The nanobody covered a largely helical face of a VapB-type antitoxin from Acidilobales, where aromatic and aliphatic side chains lay among basic ones, together with an adjoining loop. All structures and effects on binding described here were computed, not measured, and may be mistaken.

Target sequence: MSNKVKVRSKEIEINDEVLLKIRKYANTEMTLDELAKELNLEGWEEAYEFVKKVPAWLLRSYSQRLVH

Starting nanobody sequence: EVKLVESGGGLVQPGGSLRLSCAASGSLSSLVLIGWYRQTPGKQRDLVADIDLFGKTDYGDSVKGRFTISRDNTKNTVYLQMNSLKPEDTAVYYCYGLSFKLREYWGQGTQVTVSS

Predicted starting complex, target first:
């Protein structure tokens, strides 16, 4: 099972550091532009494509730990 | 908070057609994705189709060319047109939405049965 997400010509490995950035985005007022900067992506458009591709099982487990 | 309500399921003969509707209680523009998953007993939910804010679609391999997802922002509703139905399409179909803040929303499910 791949822990990588492809955004255009870039690949982003979903490691602990990236999971923390996703957590921050999900639980704060962080914008897609700010997420793009955190992930070294070019603009909100690439962040938008990234968030659509985050595996659902990661979202469920991750959100449960983040929401409480 | 978004509530999703499916309708349009039922019994249909092989080769037939059916249209599912998913009405959202909030604006569809608050969702990064909205679409449909299906599930048979004892199995996980599989992607059928989804559509993003800009109209970009994605389909499960087994339904490509037979199913079409569309959205009507004025009615805050997403449709799944199912053509050339097969017995293997028999499942509970769930409307699914994903917010920009990565919250998941699921409908109650509607049964589709394709049988003679």
């Amino acid at each position: 099972m791949s822990n990588k997400v492809k955004v255009r010509s870039k690949e982003i490995e979903i490691n602990d550091e990236v999971l923390l950035k996703i957590r921050k985005y999900a639980n704060t007022e962080m914008t897609l532009d700010e997420l793009a900067k955190e992930l070294n992506l070019e603009g909100w458009e690439e962040a938008y494509e990234f968030v659509k591709k985050v595996p659902a099982w990661l979202l469920r487990s991750y959100s449960q730990r983040l929401v409480h | 908070e978004v509530k999703l309500v499916e309708s349009g399921g039922g019994l249909v003969q092989p080769g037939g057609s059916l249209r599912l509707s998913c009405a959202a209680s909030g604006s569809l523009s608050s969702l990064v994705l909205i679409g449909w998953y299906r599930q048979t007993p004892g199995k996980q939910r599989d992607l059928v189709a989804d559509i993003d804010l800009f109209g970009k679609t994605d389909y499960g391999d087994s339904v490509k060319g037979r199913f079409t997802i569309s959205r009507d922002n004025t009615k805050n509703t997403v449709y799944l047109q199912m053509n050339s139905l097969k017995p293997e399409d028999t499942a509970v179909y769930y409307c699914y939405g994903l917010s920009f803040k990565l919250r998941e929303y699921w409908g109650q499910g509607t049964q589709v049965t394709v049988s003679s």

Residues were numbered sequentially along each chain, without an antibody numbering scheme. Each step edited the binder and was compared with the working design, the best one up to that point.

Step 1 combined L53T in CDR2 with F100I in CDR3. Leu53 had made a backbone hydrogen bond to target Tyr48, while Phe100 had made one to target Tyr25 and rested against target Leu32 and Tyr48. With both edits, predicted binding came out stronger than for the working design, and both were kept. Thr53 lay against target Lys52, and Ile100 retained the Tyr25 bond while contacting Tyr48 and Val51. The binder shifted, bringing its Leu33 to target Ala56, its Leu47 to target Arg60, and its Asp50 into a salt bridge with that arginine. The new seating may have helped, but this step could not separate the two edits.

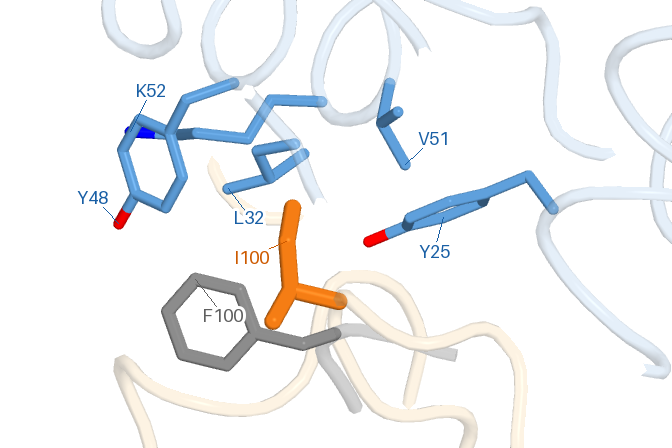
F100I beside target Tyr25, Leu32, Tyr48 and Val51, with the old side chain gray, the new one orange and target residues blue. Here and below, any dashes link polar atoms that lie close in one sampled model; only those that persist from model to model count as bonds in the text.

Step 2 introduced E104Q in CDR3, where the glutamate had hydrogen-bonded to target Ser63 and touched Val67. The computed outcome, relative to the working design, was a gain, and the edit was carried forward. Gln104 preserved the hydrogen bond and also packed against Ser63. A neutral amide may suit this site because it can bond to the serine without the cost of partly burying a charge.

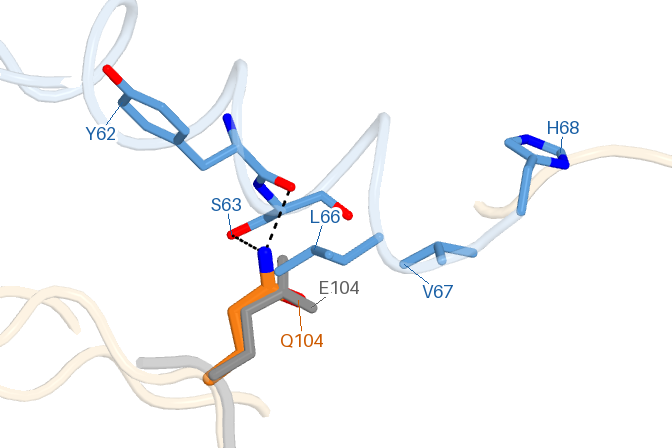
E104Q with target Ser63, Leu66 and Val67.

Step 3 tested V32I in CDR1, at a valine that leaned on target Lys52. The edit left the nanobody an equally good binder, or nearly so, in the prediction, and Val32 stayed. Isoleucine touched the same lysine, so its extra carbon apparently found nothing useful to cover.

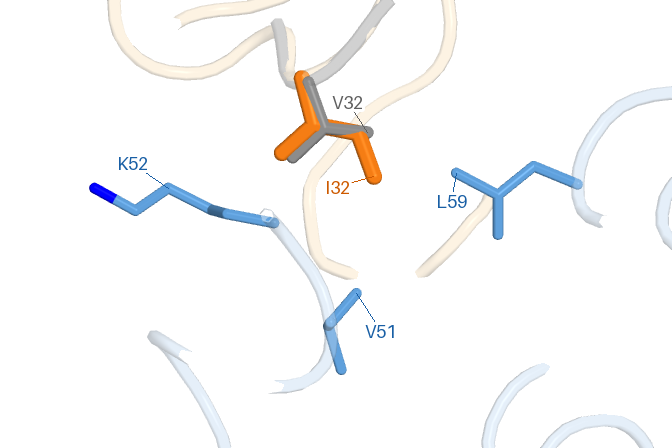
V32I near target Val51, Lys52 and Leu59.

Step 4 made L102M in CDR3, replacing a leucine that sat against target Tyr25, Ala26 and Leu59. With methionine, modelled binding came out far weaker than for the working design, and the edit was dropped. The complex could not be placed reliably, so no new contacts could be assigned. Methionine is also hydrophobic, which suggested that the compact, branched shape of leucine mattered here.

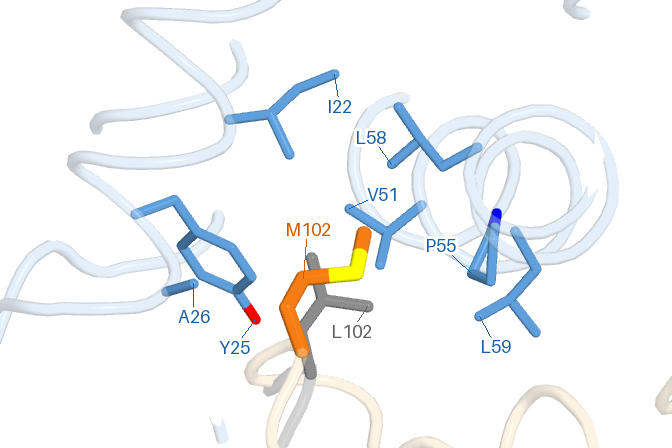
L102M among target Ile22, Tyr25, Ala26 and Leu59.

Step 5 examined I100L. The isoleucine had contacted target Tyr48 and Val51, with a backbone hydrogen bond to Tyr25. Against the working design, the predicted outcome was a large loss, and Ile100 was retained. Leucine kept all these interactions and added target Leu32, while binder Leu33 reached target Arg60 and binder Arg103 bonded to the backbone of target Ala26. The contacts did not explain the loss. Possibly the branch at isoleucine's beta carbon, which restricts the backbone, helped to shape CDR3.

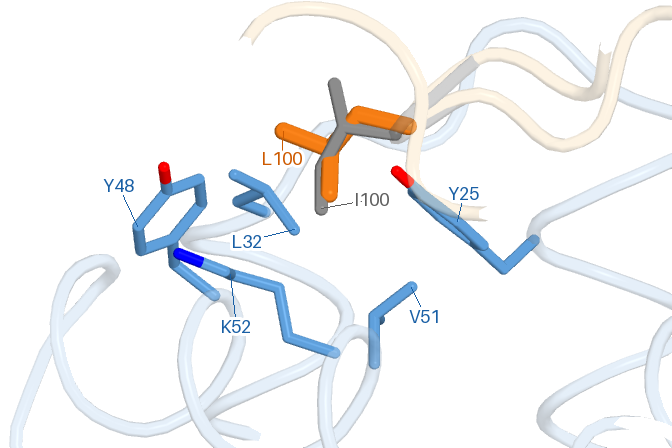
I100L with target Tyr25, Leu32, Tyr48 and Val51.

Step 6 placed I100Y at the same site, exchanging the aliphatic group that met target Tyr48 and Val51 for a phenolic ring. This left the nanobody a much weaker predicted binder and was not adopted. Tyr100 held on to Tyr25 and Tyr48 but not Val51. The binder moved, separating its Leu33 from target Ala56 and its Phe54 from target Lys52, and breaking the salt bridge from its Asp58 to target Arg60. The ring probably fitted poorly enough to disturb other parts of the interface.

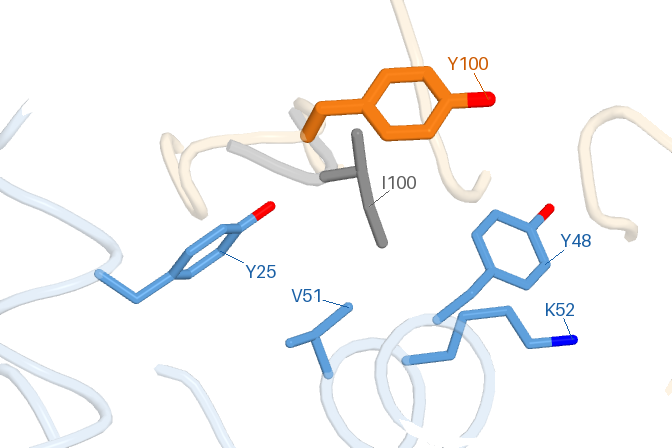
I100Y beside target Tyr25, Tyr48 and Val51.

Step 7 applied L33V to the CDR1 leucine that touched target Ala56. With valine, binding was computed to be far weaker than for the working design, so Leu33 remained. Val33 met target Lys52 instead, and the binder settled differently, with its Tyr37 and Tyr96 against Ala56. The salt bridges from binder Asp50 and Asp58 to target Arg60 both disappeared. Leucine's longer reach may have supported the orientation that allowed them.

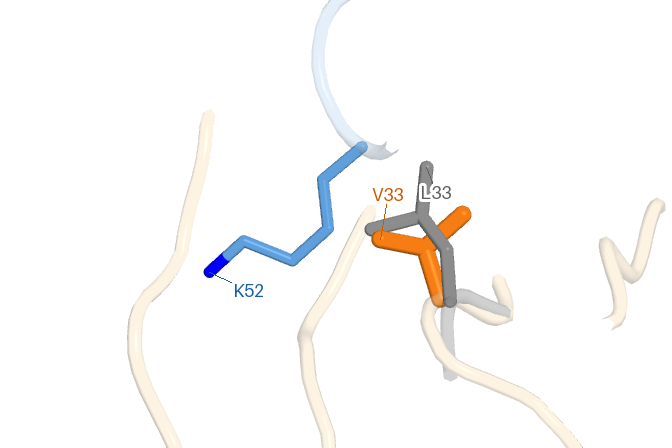
L33V near target Lys52, with the old binder laid onto the new pose.

Step 8 tried I100V, trimming one carbon from the side chain that lay on target Tyr48 and Val51. The modelled outcome was a large loss relative to the working design, which was left unchanged. Val100 kept the backbone bond to Tyr25 but traded both packing partners for target Leu32. In the altered pose, binder Asp52 formed a salt bridge with target Lys52, while binder Asp50 lost its bridge to Arg60. Beta branching alone was evidently insufficient, and isoleucine's length seemed to count too.

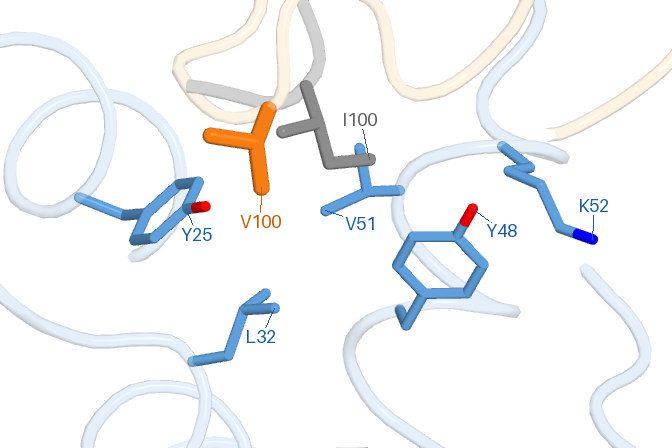
I100V with target Tyr25, Leu32, Tyr48 and Val51.

Step 9 used I100F to restore the starting residue in place of the isoleucine contacting target Tyr48 and Val51. The reversal left the nanobody a weaker binder by prediction and was set aside. Phe100 kept Tyr25 and Tyr48 but missed Val51, and the binder shifted, giving up the link from its Leu33 to target Ala56 and from its Asp50 to target Arg60. Because Thr53 was still present, this suggested that F100I had contributed to the gain in step 1.

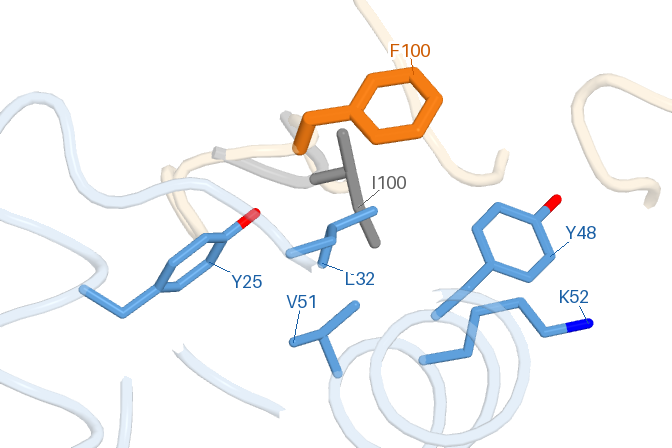
I100F against target Tyr25, Tyr48 and Val51.

Step 10 introduced Y96H at the base of CDR3, where tyrosine only grazed target Ser63 and Arg60. With histidine, predicted binding came out weaker than for the working design, and Tyr96 was kept. His96 made no consistent contact with the target, and binder Gln104 lost its hydrogen bond to target Ser63. The larger ring may have acted indirectly, by bracing the loop that carried Gln104.

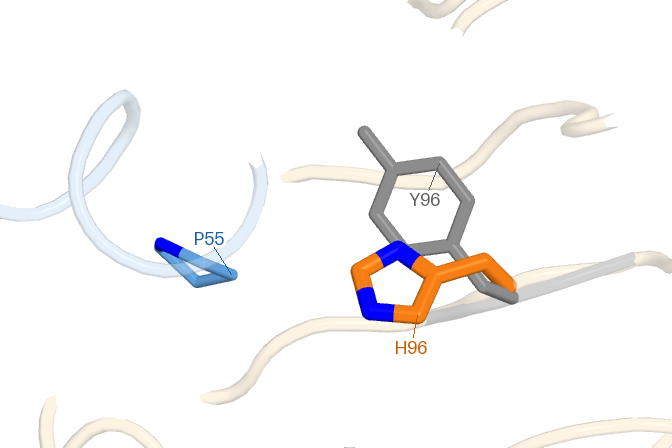
Y96H near target Pro55, with the old binder laid onto the new pose.

Step 11 made L98I in CDR3, where leucine had rested on target Leu59. Compared with the working design, the computed outcome was a large gain, and the edit was carried forward. Ile98 touched both Leu59 and Ser63. Binder Val32 and Leu33 also closed onto Leu59, whereas binder Leu102 left it, and binder Arg45 came near the like-charged target Arg65. Moving the branch point probably let hydrophobic side chains from CDR1 and CDR3 gather more closely around Leu59, outweighing any repulsion.

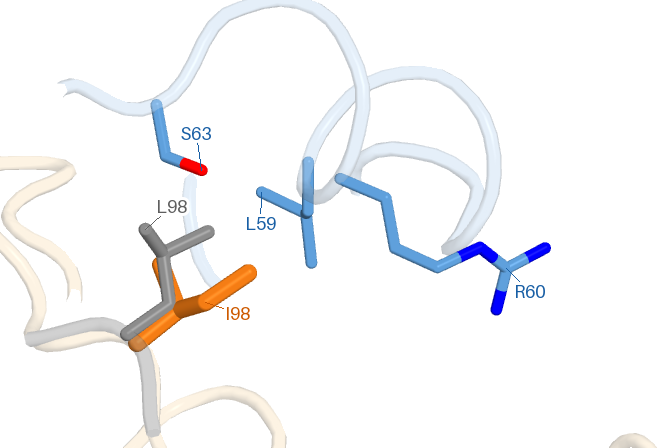
L98I with target Leu59, Arg60 and Ser63.

Step 12 paired T53L with I100F, returning both positions to their starting residues. Thr53 had only brushed target Lys52, while Ile100 still contacted target Tyr48 and Val51 and bonded to Tyr25. The pair left the nanobody a much weaker binder in the model and was rejected. Leu53 packed against Lys52, and Phe100 added Lys52 to the existing contacts. Elsewhere, binder Lys101, Arg103 and Trp106 parted from target Glu29, Leu66 and Arg65, respectively. CDR3 may have been less well seated, although the loss could not be apportioned between the edits.

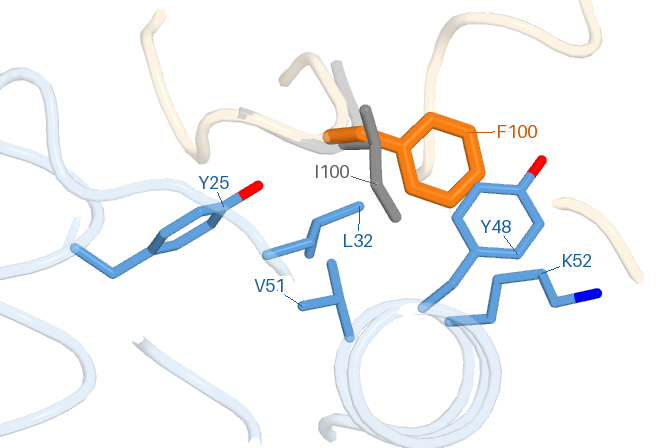
I100F among target Tyr25, Tyr48, Val51 and Lys52.

Step 13 tested L102N. The leucine by then lay against target Tyr25, Ala26 and Ser63 and shared a backbone hydrogen bond with Gln64. With asparagine, expected binding came out far weaker than for the working design, so Leu102 stayed. No dependable binding arrangement emerged. Asparagine resembles leucine in outline but is polar, so this result and step 4 together suggested a need for both the shape and the hydrophobicity of leucine.

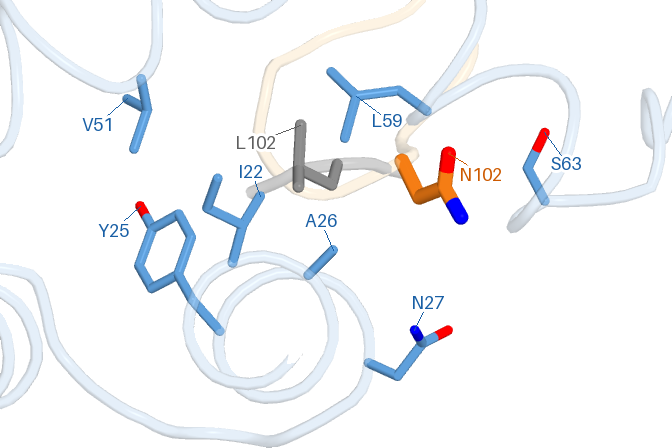
L102N beside target Tyr25, Ala26 and Ser63.

Step 14 examined Q104H. The glutamine had hydrogen-bonded to target Ser63, paired backbones with Gln64, and lain along both residues and Arg65. The predicted outcome against the working design was a large loss, and the edit was discarded. His104 kept only the Ser63 interactions, while binder Ile98 lost contact with Ser63 and binder Lys101 with target Glu29. The rigid ring probably could not follow this target loop as the flexible glutamine did.

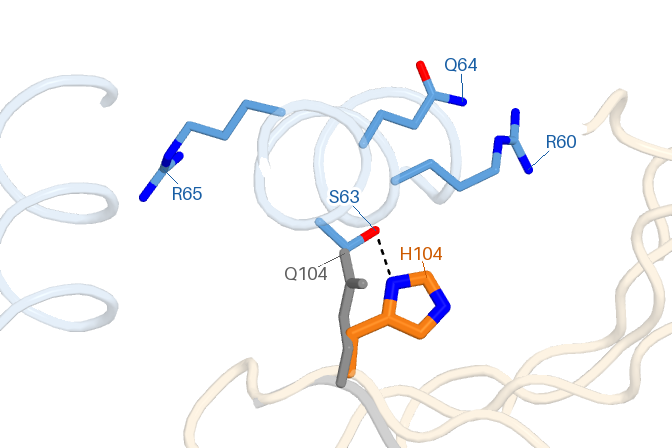
Q104H with target Ser63, Gln64 and Arg65.

Step 15 applied K101V to the CDR3 lysine that hydrogen-bonded to the backbone of target Tyr25, Thr28 and Met30 and touched Tyr25 and Glu29. The edit left the nanobody a far weaker predicted binder and was not kept. Val101 took up the contacts previously made by Ile100, bonding through its backbone to Tyr25 and meeting Tyr48 and Val51. The pose changed, and binder Val32 and Leu33 lost target Lys52 and Leu59, respectively. Without an amino group to engage backbone carbonyls, CDR3 appeared to slip out of register.

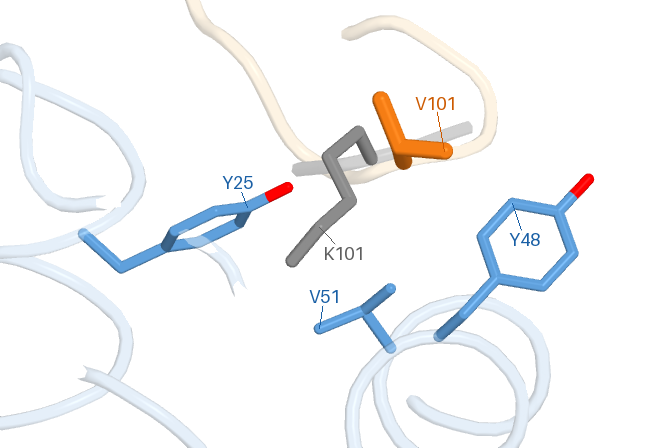
K101V near target Tyr25, Tyr48 and Val51, with the old binder laid onto the new pose.

Step 16 tried I100Y with Ile98 now present, again replacing the isoleucine on target Tyr48 and Val51. With tyrosine, computed binding came out far weaker than for the working design, and Ile100 remained. Tyr100 kept the Tyr25 bond and touched target Leu32 and Tyr48, but not Val51. Binder Leu102 regained target Leu59, while binder Leu47 and Lys101 lost target Arg60 and Glu29. The ring thus seemed a poor fit in either background.

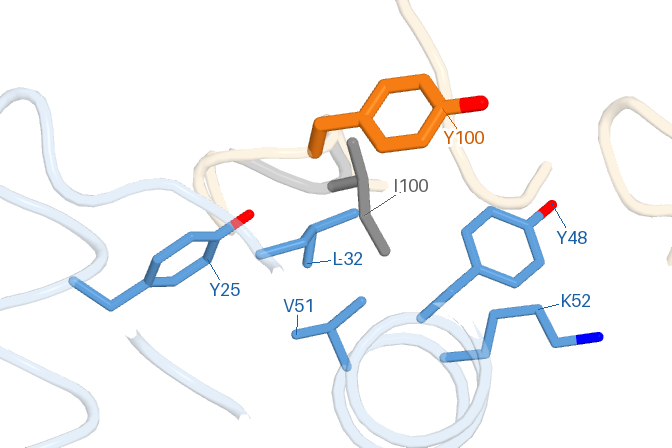
I100Y with target Tyr25, Leu32, Tyr48 and Val51.

Step 17 introduced I100N where isoleucine covered target Tyr48 and Val51. Relative to the working design, the modelled outcome was a large loss, and the edit was dropped. The binder could not be positioned with confidence. A short polar amide was probably ill suited to this hydrophobic patch.

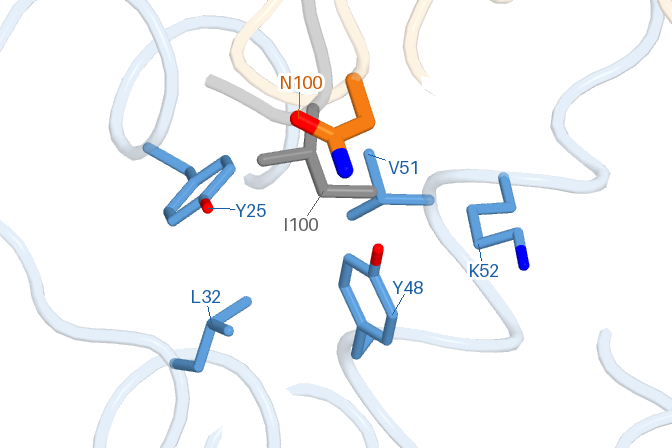
I100N among target Tyr25, Tyr48 and Val51.

The best design overall was that of step 11, carrying L53T, L98I, F100I and E104Q. It was predicted to bind far more strongly than the starting nanobody, with a confidently modelled interface.

Final nanobody sequence: EVKLVESGGGLVQPGGSLRLSCAASGSLSSLVLIGWYRQTPGKQRDLVADIDTFGKTDYGDSVKGRFTISRDNTKNTVYLQMNSLKPEDTAVYYCYGISIKLRQYWGQGTQVTVSS

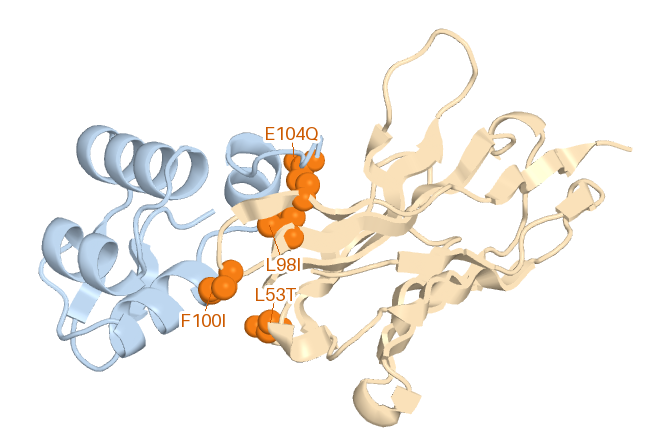
The final complex, with the target pale blue, the binder pale orange and side chains that differ from the start as orange spheres.

Overall, the predictions favored a precisely fitted CDR3. Binder position 100 called for isoleucine against target Tyr48 and Val51, and position 102 for leucine against target Tyr25 and Ala26. Between them, Lys101 supplied a long, charged hydrogen-bond donor for the backbone of target Tyr25, Thr28 and Met30. Isoleucine was preferred at 98, where it joined binder Val32 and Leu33 around target Leu59, and a neutral, flexible glutamine at 104, along target Ser63 to Arg65. Binder Asp50 and Asp58 complemented target Arg60, although neither was edited, and the separate value of Thr53 was not established.

The predictions argued against aromatic, polar, shorter or differently branched residues at 100, methionine or asparagine at 102, valine at 33 or 101, and histidine at 96 or 104. Of the positions edited alone, only 32 accepted a substitute with little effect. Hydrophobicity and added contacts were not sufficient for this target, where even exchanging leucine and isoleucine changed predicted binding greatly, in a direction that depended on the site.